# Fitting a helical minibinder to Csm2

A proline, the only one in the target, sits just after an arginine in a loop of an otherwise largely helical site. That target is the CRISPR system Cms protein Csm2 from Finegoldia, possibly a single domain of it, and the binder is an 81-residue miniprotein.

Target: MYLNNELNKLKESLDKENKRANGKSTISFTIENNLKDEFKDICERNNSDMKNEIISFIKTTVEKEKQKMIDNNNKLKNIAEEITEKFKKLDKDSQQYIINRISICRPTEKGDNDFLEIIKDVFNANNIDISEKINSVEDKAMFVTFLKMFMYNASL

Starting binder: EDPFEQLLDIAARLLKQLADNHLIDRDVFEELLELIQKAQDAESEDERKKYLKKIFKKLFEMGGFFTDPEDVTFIEAFLDA

A model of the two together, with the target as the first chain:
Amino acid sequence: MYLNNELNKLKESLDKENKRANGKSTISFTIENNLKDEFKDICERNNSDMKNEIISFIKTTVEKEKQKMIDNNNKLKNIAEEITEKFKKLDKDSQQYIINRISICRPTEKGDNDFLEIIKDVFNANNIDISEKINSVEDKAMFVTFLKMFMYNASL
Amino acid sequence: EDPFEQLLDIAARLLKQLADNHLIDRDVFEELLELIQKAQDAESEDERKKYLKKIFKKLFEMGGFFTDPEDVTFIEAFLDA
């Protein structure tokens, strides 16, 4: 029920984006004449034009931001794998304590924070400090998802 | 709590993050909605596992971090607990 409502909201947003993506629109801005003239001259020397160079920059900028998201996801995955290797070295009681909390800590902002605090507490009790690695993570939702997946699989 | 509902919540969260970052287009989103509906309508746990694996495999591929077929084996263990 809650899930279906969130999915419907997301579908409505994507429907709006899809309708716009099938069309075109104009970008307008004001620039100093001498700067515009210099940019035009440079583009023409390179067998291009101002429009194509601006569009190319926009495309590159969009692709770079998408690649940053992908790179960040891989960084989070690697950190979660590193922590999971340390989890494998905990005694079975400590492992089981964490595993029992995977299903209790729901995938919400509060549940993610609660799960990370549990992880920190268990590792600190075993003299393993992972607080710096966890505190460096900005996307806790993705990170906790990786931790839960890898730790549960490693406990089998 | 219900492990199936938790996995669907995780999937929806991943889907929203990918969509917000423009990593998923409309056609892929529709495919994922159909898979989620099939998982919710499944009559057996084996069918639920099958559709959940397809959902997470697609989400990981779209997020650029799916590098190992075993990345989705956790679903069986999560549901069996």

Every structure and every verdict on binding here is computed, not measured. Each candidate is built on the best design so far, the reference, and compared with it. The first reference is the starting binder, which has no reliable predicted placement on the target.

## 1. A77V

A77V leaves the modelled interface essentially unchanged. The substitution enlarges a small side chain in the binder's helix 4, but neither version docks convincingly, so there are no contacts to compare. The reference stays.

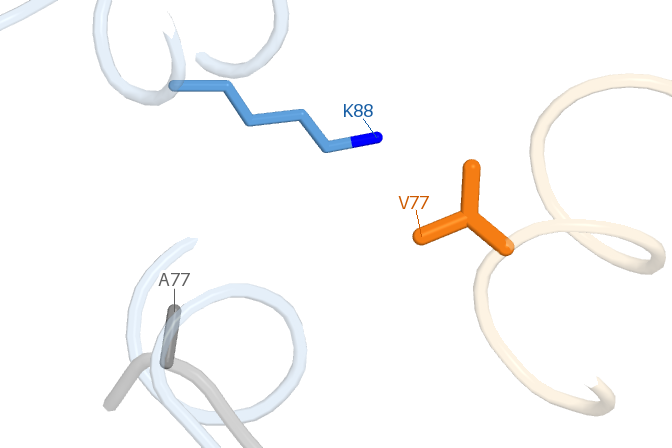
A77V near target K88, with the old binder overlaid on the new pose; in close-ups the old side chain is gray, the new one orange and target residues blue. Dashes in these pictures mark polar contacts in a single prediction; only those that persist from model to model count as bonds in the text.

## 2. H22R + F74W

With H22R + F74W, the modelled interface is about the same. The binder gains a positive charge in a loop and a larger aromatic ring in helix 4, yet still finds no dependable position. Neither substitution is kept.

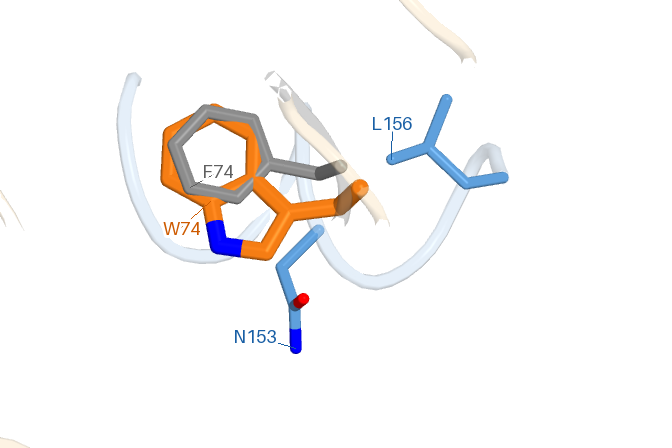
F74W with target N153 and L156, the old binder overlaid on the new pose.

## 3. Q6H + D9E + K16R + F74W

Q6H + D9E + K16R + F74W improves the modelled interface, and the binder now has a defined pose. In its helix 1, H6 rests against target S103, while E9 forms a salt bridge with target R106 and lies against Y2, L3 and P107. Binder R16 pairs with target E6 and touches L10, though it also approaches the positive K9. In helix 4, W74 meets target M149 and N153.

Glutamate reaches farther than aspartate, and arginine offers a broader charged group than lysine, which may help these opposite charges meet. No single substitution can take the credit, however. All four enter the new reference.

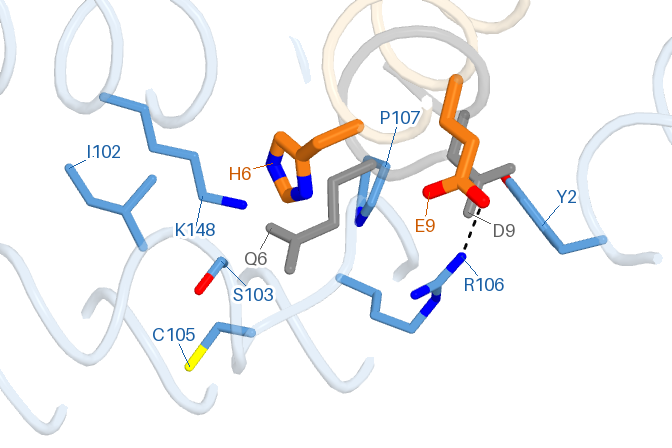
Q6H and D9E among target Y2, S103, R106, P107 and K148.

## 4. G63A + D71E

The modelled interface improves with G63A + D71E. In the binder's helix 3, G63 only grazed target N73, whereas A63 makes a backbone hydrogen bond to it. In helix 4, D71 had no lasting contact, and E71 just reaches target K77. Binder F60 now rests on target F146, F65 replaces F66 against target K77, and R16 loses its close charge encounter with target K9.

Alanine may steady the helix, and glutamate may extend a negative charge toward the lysine, but their effects are not separated. Both are carried forward.

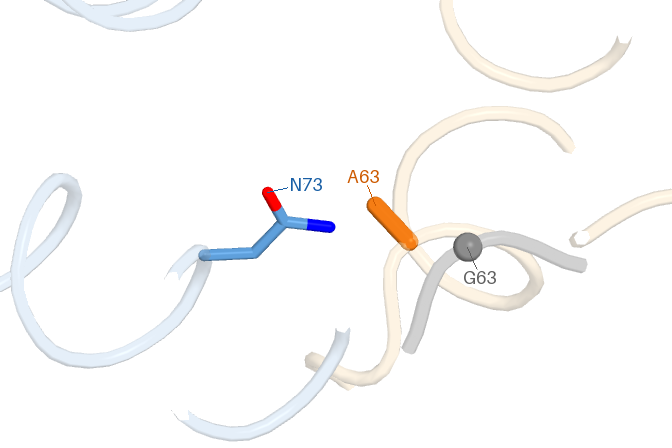
G63A beside target N73.

## 5. L79V

L79V makes the modelled interface deteriorate. Neither side chain at this helix 4 position has a persistent target contact, and binder R16 even gains a hydrogen bond to the backbone of target K9. The contacts do not explain the decline; valine may simply support the binder's helix less well. L79 stays.

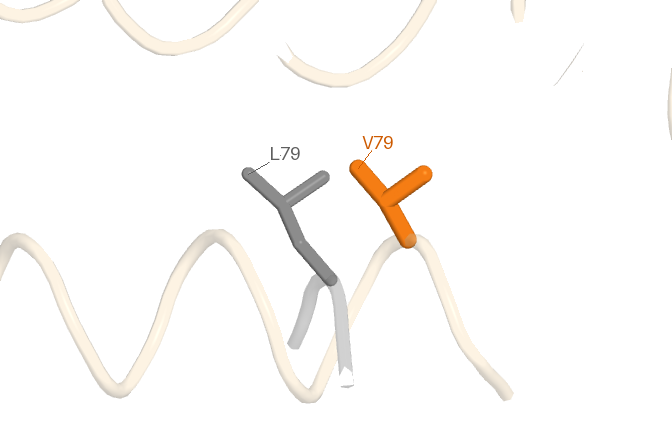
L79V, with no target residue close enough to draw.

## 6. L7V + R13H + L15Y + L23S

Under L7V + R13H + L15Y + L23S, the modelled interface deteriorates, and the pose becomes uncertain. In the binder's helix 1, R13 had formed a salt bridge with target D112 and lain against P107 and A141, while L7 and L15 made little or no contact. The binder's loop residue L23 had covered target K66, M69 and I70.

Histidine is shorter than arginine and mostly uncharged, and serine lacks leucine's nonpolar surface. Either loss could matter, but neither is isolated. The candidate is dropped.

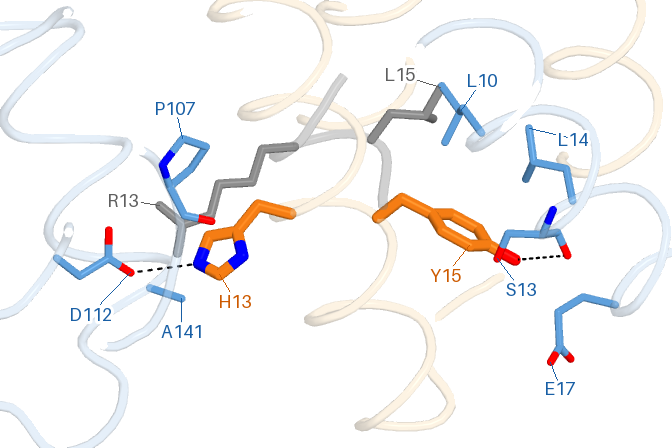
R13H and L15Y with target L10, L14, P107, D112 and A141.

## 7. H22D + G64N + A77G + L79Y

H22D + G64N + A77G + L79Y also causes the modelled interface to deteriorate, leaving no trustworthy pose. In the binder's loops, H22 had made a backbone hydrogen bond to target K66, and G64 had brushed I70 and N74. Binder A77 and L79, in helix 4, had no stable target contacts. Removing a loop glycine while putting another into a helix could disturb the binder's shape, though the cause is unresolved. The reference stands.

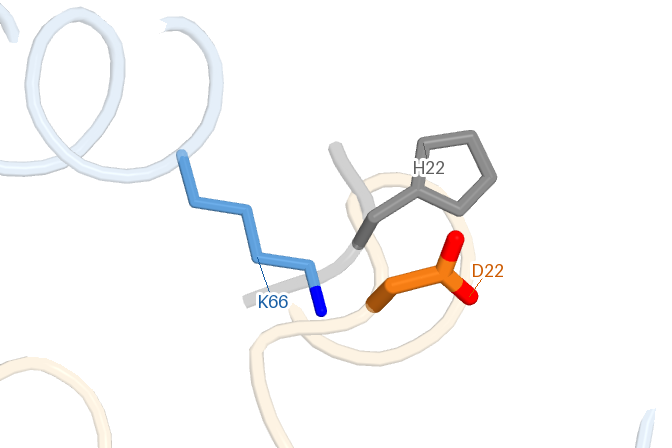
H22D next to target K66.

## 8. I10V

I10V has little effect on the modelled interface. In the binder's helix 1, I10 skimmed target T145, and the smaller V10 sits against P107. Binder Q17 loses contact with target M142, as does Q40 with target L3. Either branched side chain seems to fit, and I10 is retained.

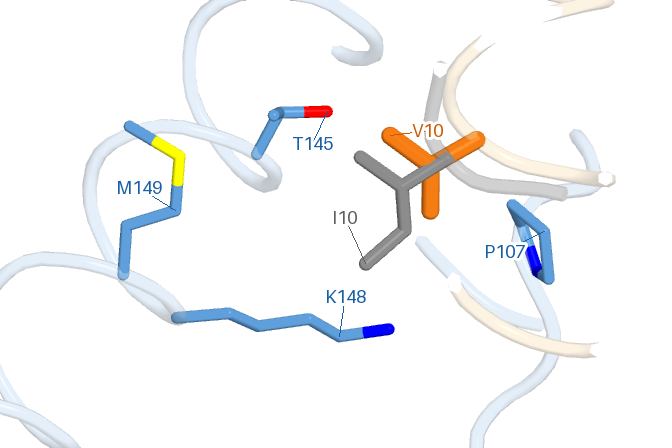
I10V among target P107, T145, K148 and M149.

## 9. W74T

The modelled interface deteriorates with W74T. In the reference, this helix 4 tryptophan only lightly touches target N153. Threonine makes fuller contact there, while binder E5 loses target M1. The local contacts do not account for the outcome, although the large ring may help hold the binder in shape. W74 stays.

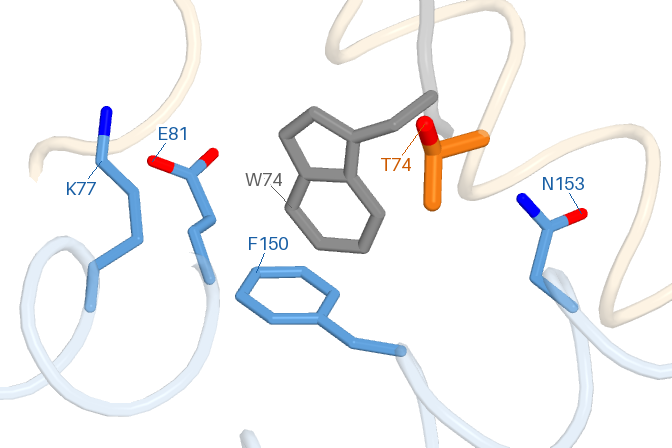
W74T with target K77, E81, F150 and N153.

## 10. L7E + E9Q + R16H + F56Q

With L7E + E9Q + R16H + F56Q, the modelled interface deteriorates sharply, and no reliable pose remains. Binder E9 and R16, in helix 1, had formed salt bridges with target R106 and E6 respectively; glutamine and a mostly neutral histidine cannot supply those charges. Binder L7, in the same helix, and F56, in helix 3, had no regular target contact, so making them polar may instead weaken the binder's core. The two explanations cannot be told apart, and nothing is kept.

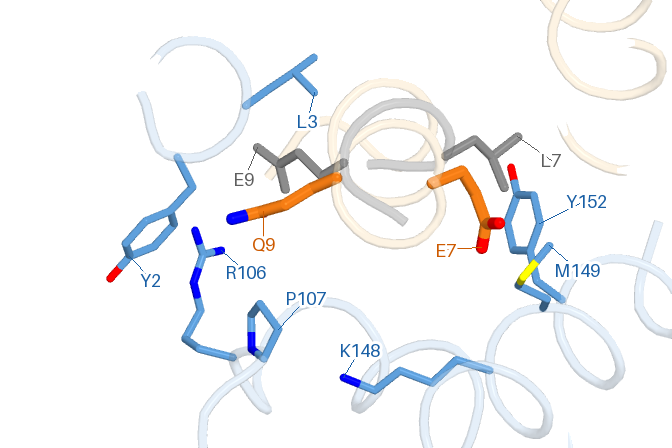
E9Q and L7E with target Y2, L3, R106, P107 and M149.

## 11. I36A + F78H

For I36A + F78H, the modelled interface deteriorates. In the binder's helix 2, I36 lay against target L7, whereas alanine only grazes L7 and K11. In helix 4, F78 rested on target Y152, and histidine meets N153 instead. Binder F65 gains a backbone hydrogen bond to target K77, but E5, E9 and R16 each lose a contact. Both substitutions reduce nonpolar surface, a plausible cost opposite leucine and tyrosine. Neither is adopted.

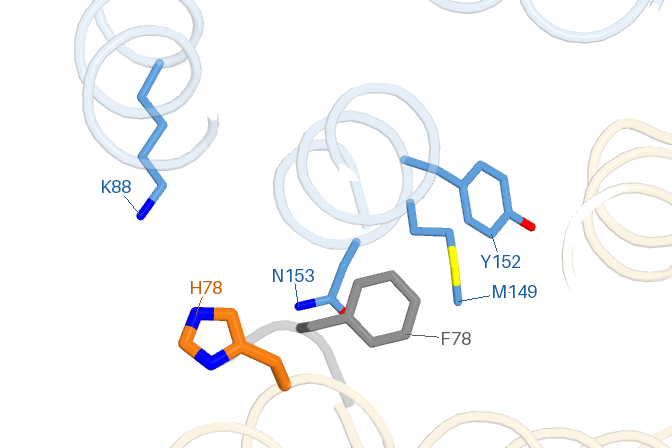
F78H near target K88, M149, Y152 and N153.

## 12. E1A + P3Y + E30D + I36M

E1A + P3Y + E30D + I36M leads the modelled interface to deteriorate. At the binder's N-terminus, A1 brushes target S103 as E1 did, and Y3 adds a contact with target Y152. In helix 2, M36 keeps target L7, but the shorter D30 loses the contact E30 had with target L14. Other contacts shift both ways, including a new salt bridge from binder R26 to target D15. This mixture points to no clear cause, and the reference is kept.

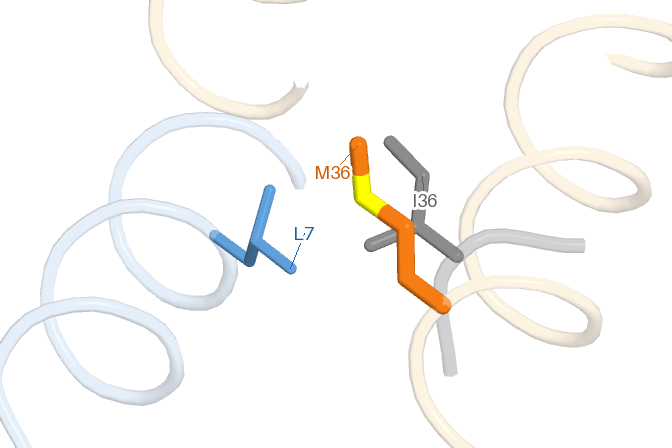
I36M beside target L7.

## 13. I10Y

I10Y makes the modelled interface deteriorate. Where binder I10 only skimmed target T145, tyrosine lies against P107, T145 and K148 and hydrogen-bonds to K148. Binder Q17 loses target M142, but that also happened with valine at no evident cost. Since both smaller side chains are tolerated, the ring may be too bulky despite its extra contacts. I10 remains.

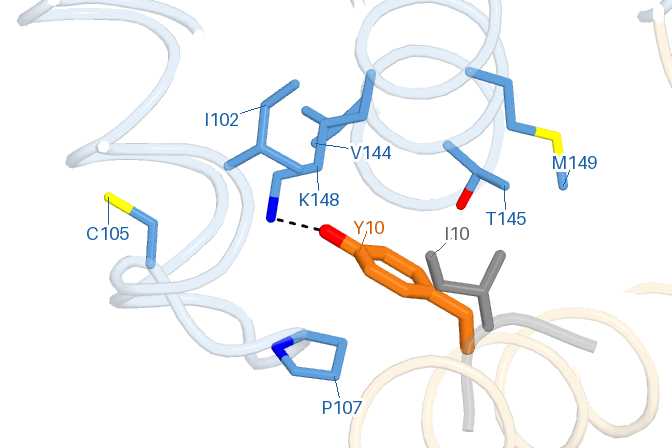
I10Y among target I102, P107, T145, K148 and M149.

## 14. W74V

The modelled interface deteriorates under W74V. Valine grazes target N153 just as tryptophan did, and binder F29 gains a contact with target S13, so the contacts offer no explanation. With both threonine and valine faring worse, this helix 4 position appears to prefer bulk, or to tolerate beta-branching poorly. W74 is retained.

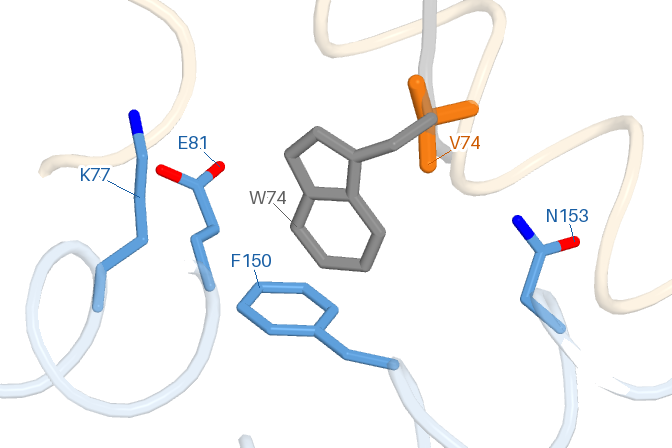
W74V with target K77, E81, F150 and N153.

## 15. Q40K

After Q40K, the modelled interface is roughly level with the reference. In the binder's helix 2, lysine preserves glutamine's hydrogen bond to target N4 and its contact with L3, and adds L7. Binder E5, Q17 and L23 each lose a contact. Either long hydrogen-bond donor seems to serve, and Q40 stays.

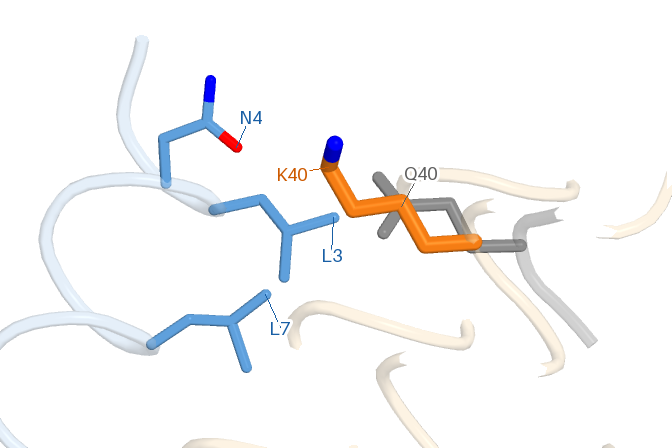
Q40K with target L3, N4 and L7.

## 16. L14F + R26K

With L14F + R26K, the modelled interface deteriorates. In the binder's helix 1, phenylalanine keeps leucine's contact with target M142 and adds T145. In helix 2, lysine keeps arginine's hydrogen bond to target N18 but loses E17 and A21. Binder H22 also loses its backbone hydrogen bond to target K66, and F60 leaves target F146. The larger ring could displace its neighbours, or the slimmer lysine could cover too little. Both are discarded.

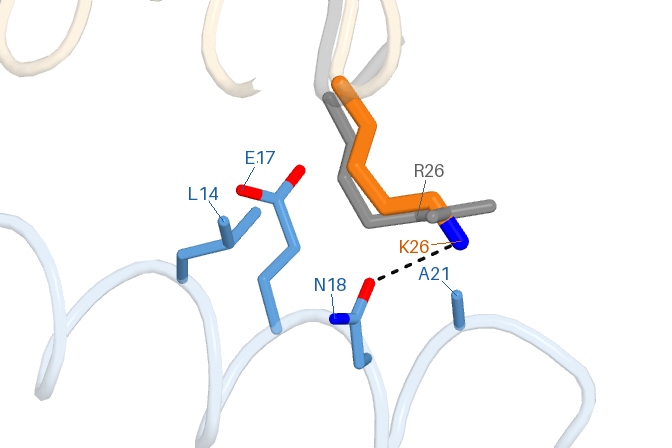
R26K with target L14, E17, N18 and A21.

## 17. F65V

F65V improves the modelled interface greatly. In the loop after the binder's helix 3, phenylalanine touched target N73, N74, K77 and F146; valine keeps all but N74. Binder F66 gains a backbone hydrogen bond to target K77, and A77 comes to rest on target Y152. The smaller side chain may let the loop and helix 4 settle closer. The gain comes despite lost contacts at binder E5, Q17 and L23, and despite E71 approaching the like-charged target E81. V65 is kept.

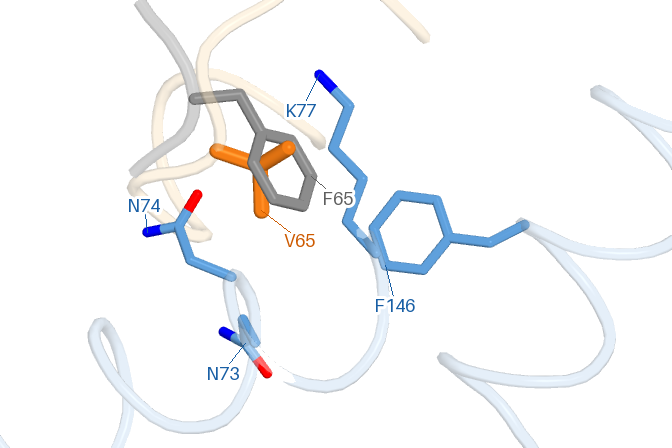
F65V among target N73, N74, K77 and F146.

## What this target wants

The best design is candidate 17, carrying Q6H + D9E + K16R + G63A + F65V + D71E + F74W. Its modelled interface is confidently predicted and greatly improved over the start.

Final binder: EDPFEHLLEIAARLLRQLADNHLIDRDVFEELLELIQKAQDAESEDERKKYLKKIFKKLFEMAGVFTDPEEVTWIEAFLDA

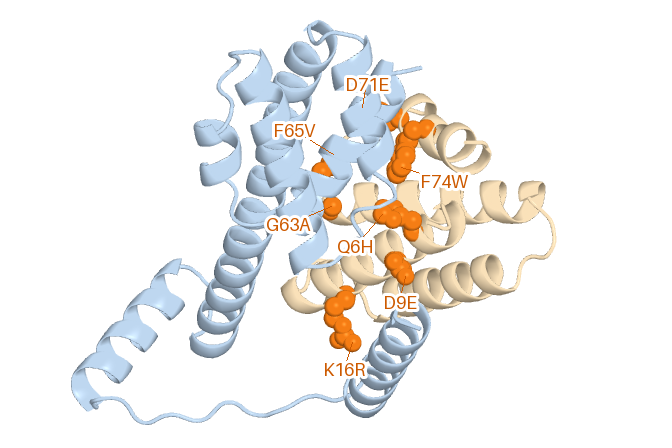
The final complex, with the target pale blue, the binder pale orange and side chains that differ from the start as orange spheres.

The predictions favor complementary charges around the target's proline loop: binder E9 opposite R106, and R13 opposite D112. Nearby, binder H6 hydrogen-bonds to target K148, while binder position 10 suits isoleucine or valine better than tyrosine.

Along the target's N-terminal helix, the favored design places binder F29, L33 and I36 against target L7, L10, K11 and L14, with binder R16 beside target K9 and L10. Hydrogen-bond donors flank this nonpolar strip: binder R26 for target N18, and glutamine or lysine at binder position 40 for target N4.

Binder L14, F60, W74 and F78 supply nonpolar or aromatic surface for target M142, F146, M149 and Y152 respectively. The clearest single preference is valine over phenylalanine at binder position 65, within a stretch whose backbone hydrogen-bonds to target N73, N74 and K77. Binder E71 also pairs with that lysine.

The predictions disfavor small branched replacements for binder W74 and valine in place of L79. They also caution against removing the salt bridges or stripping away nonpolar side chains, although those changes appear only in combinations. Extra contacts alone are no reason to expect a better modelled interface.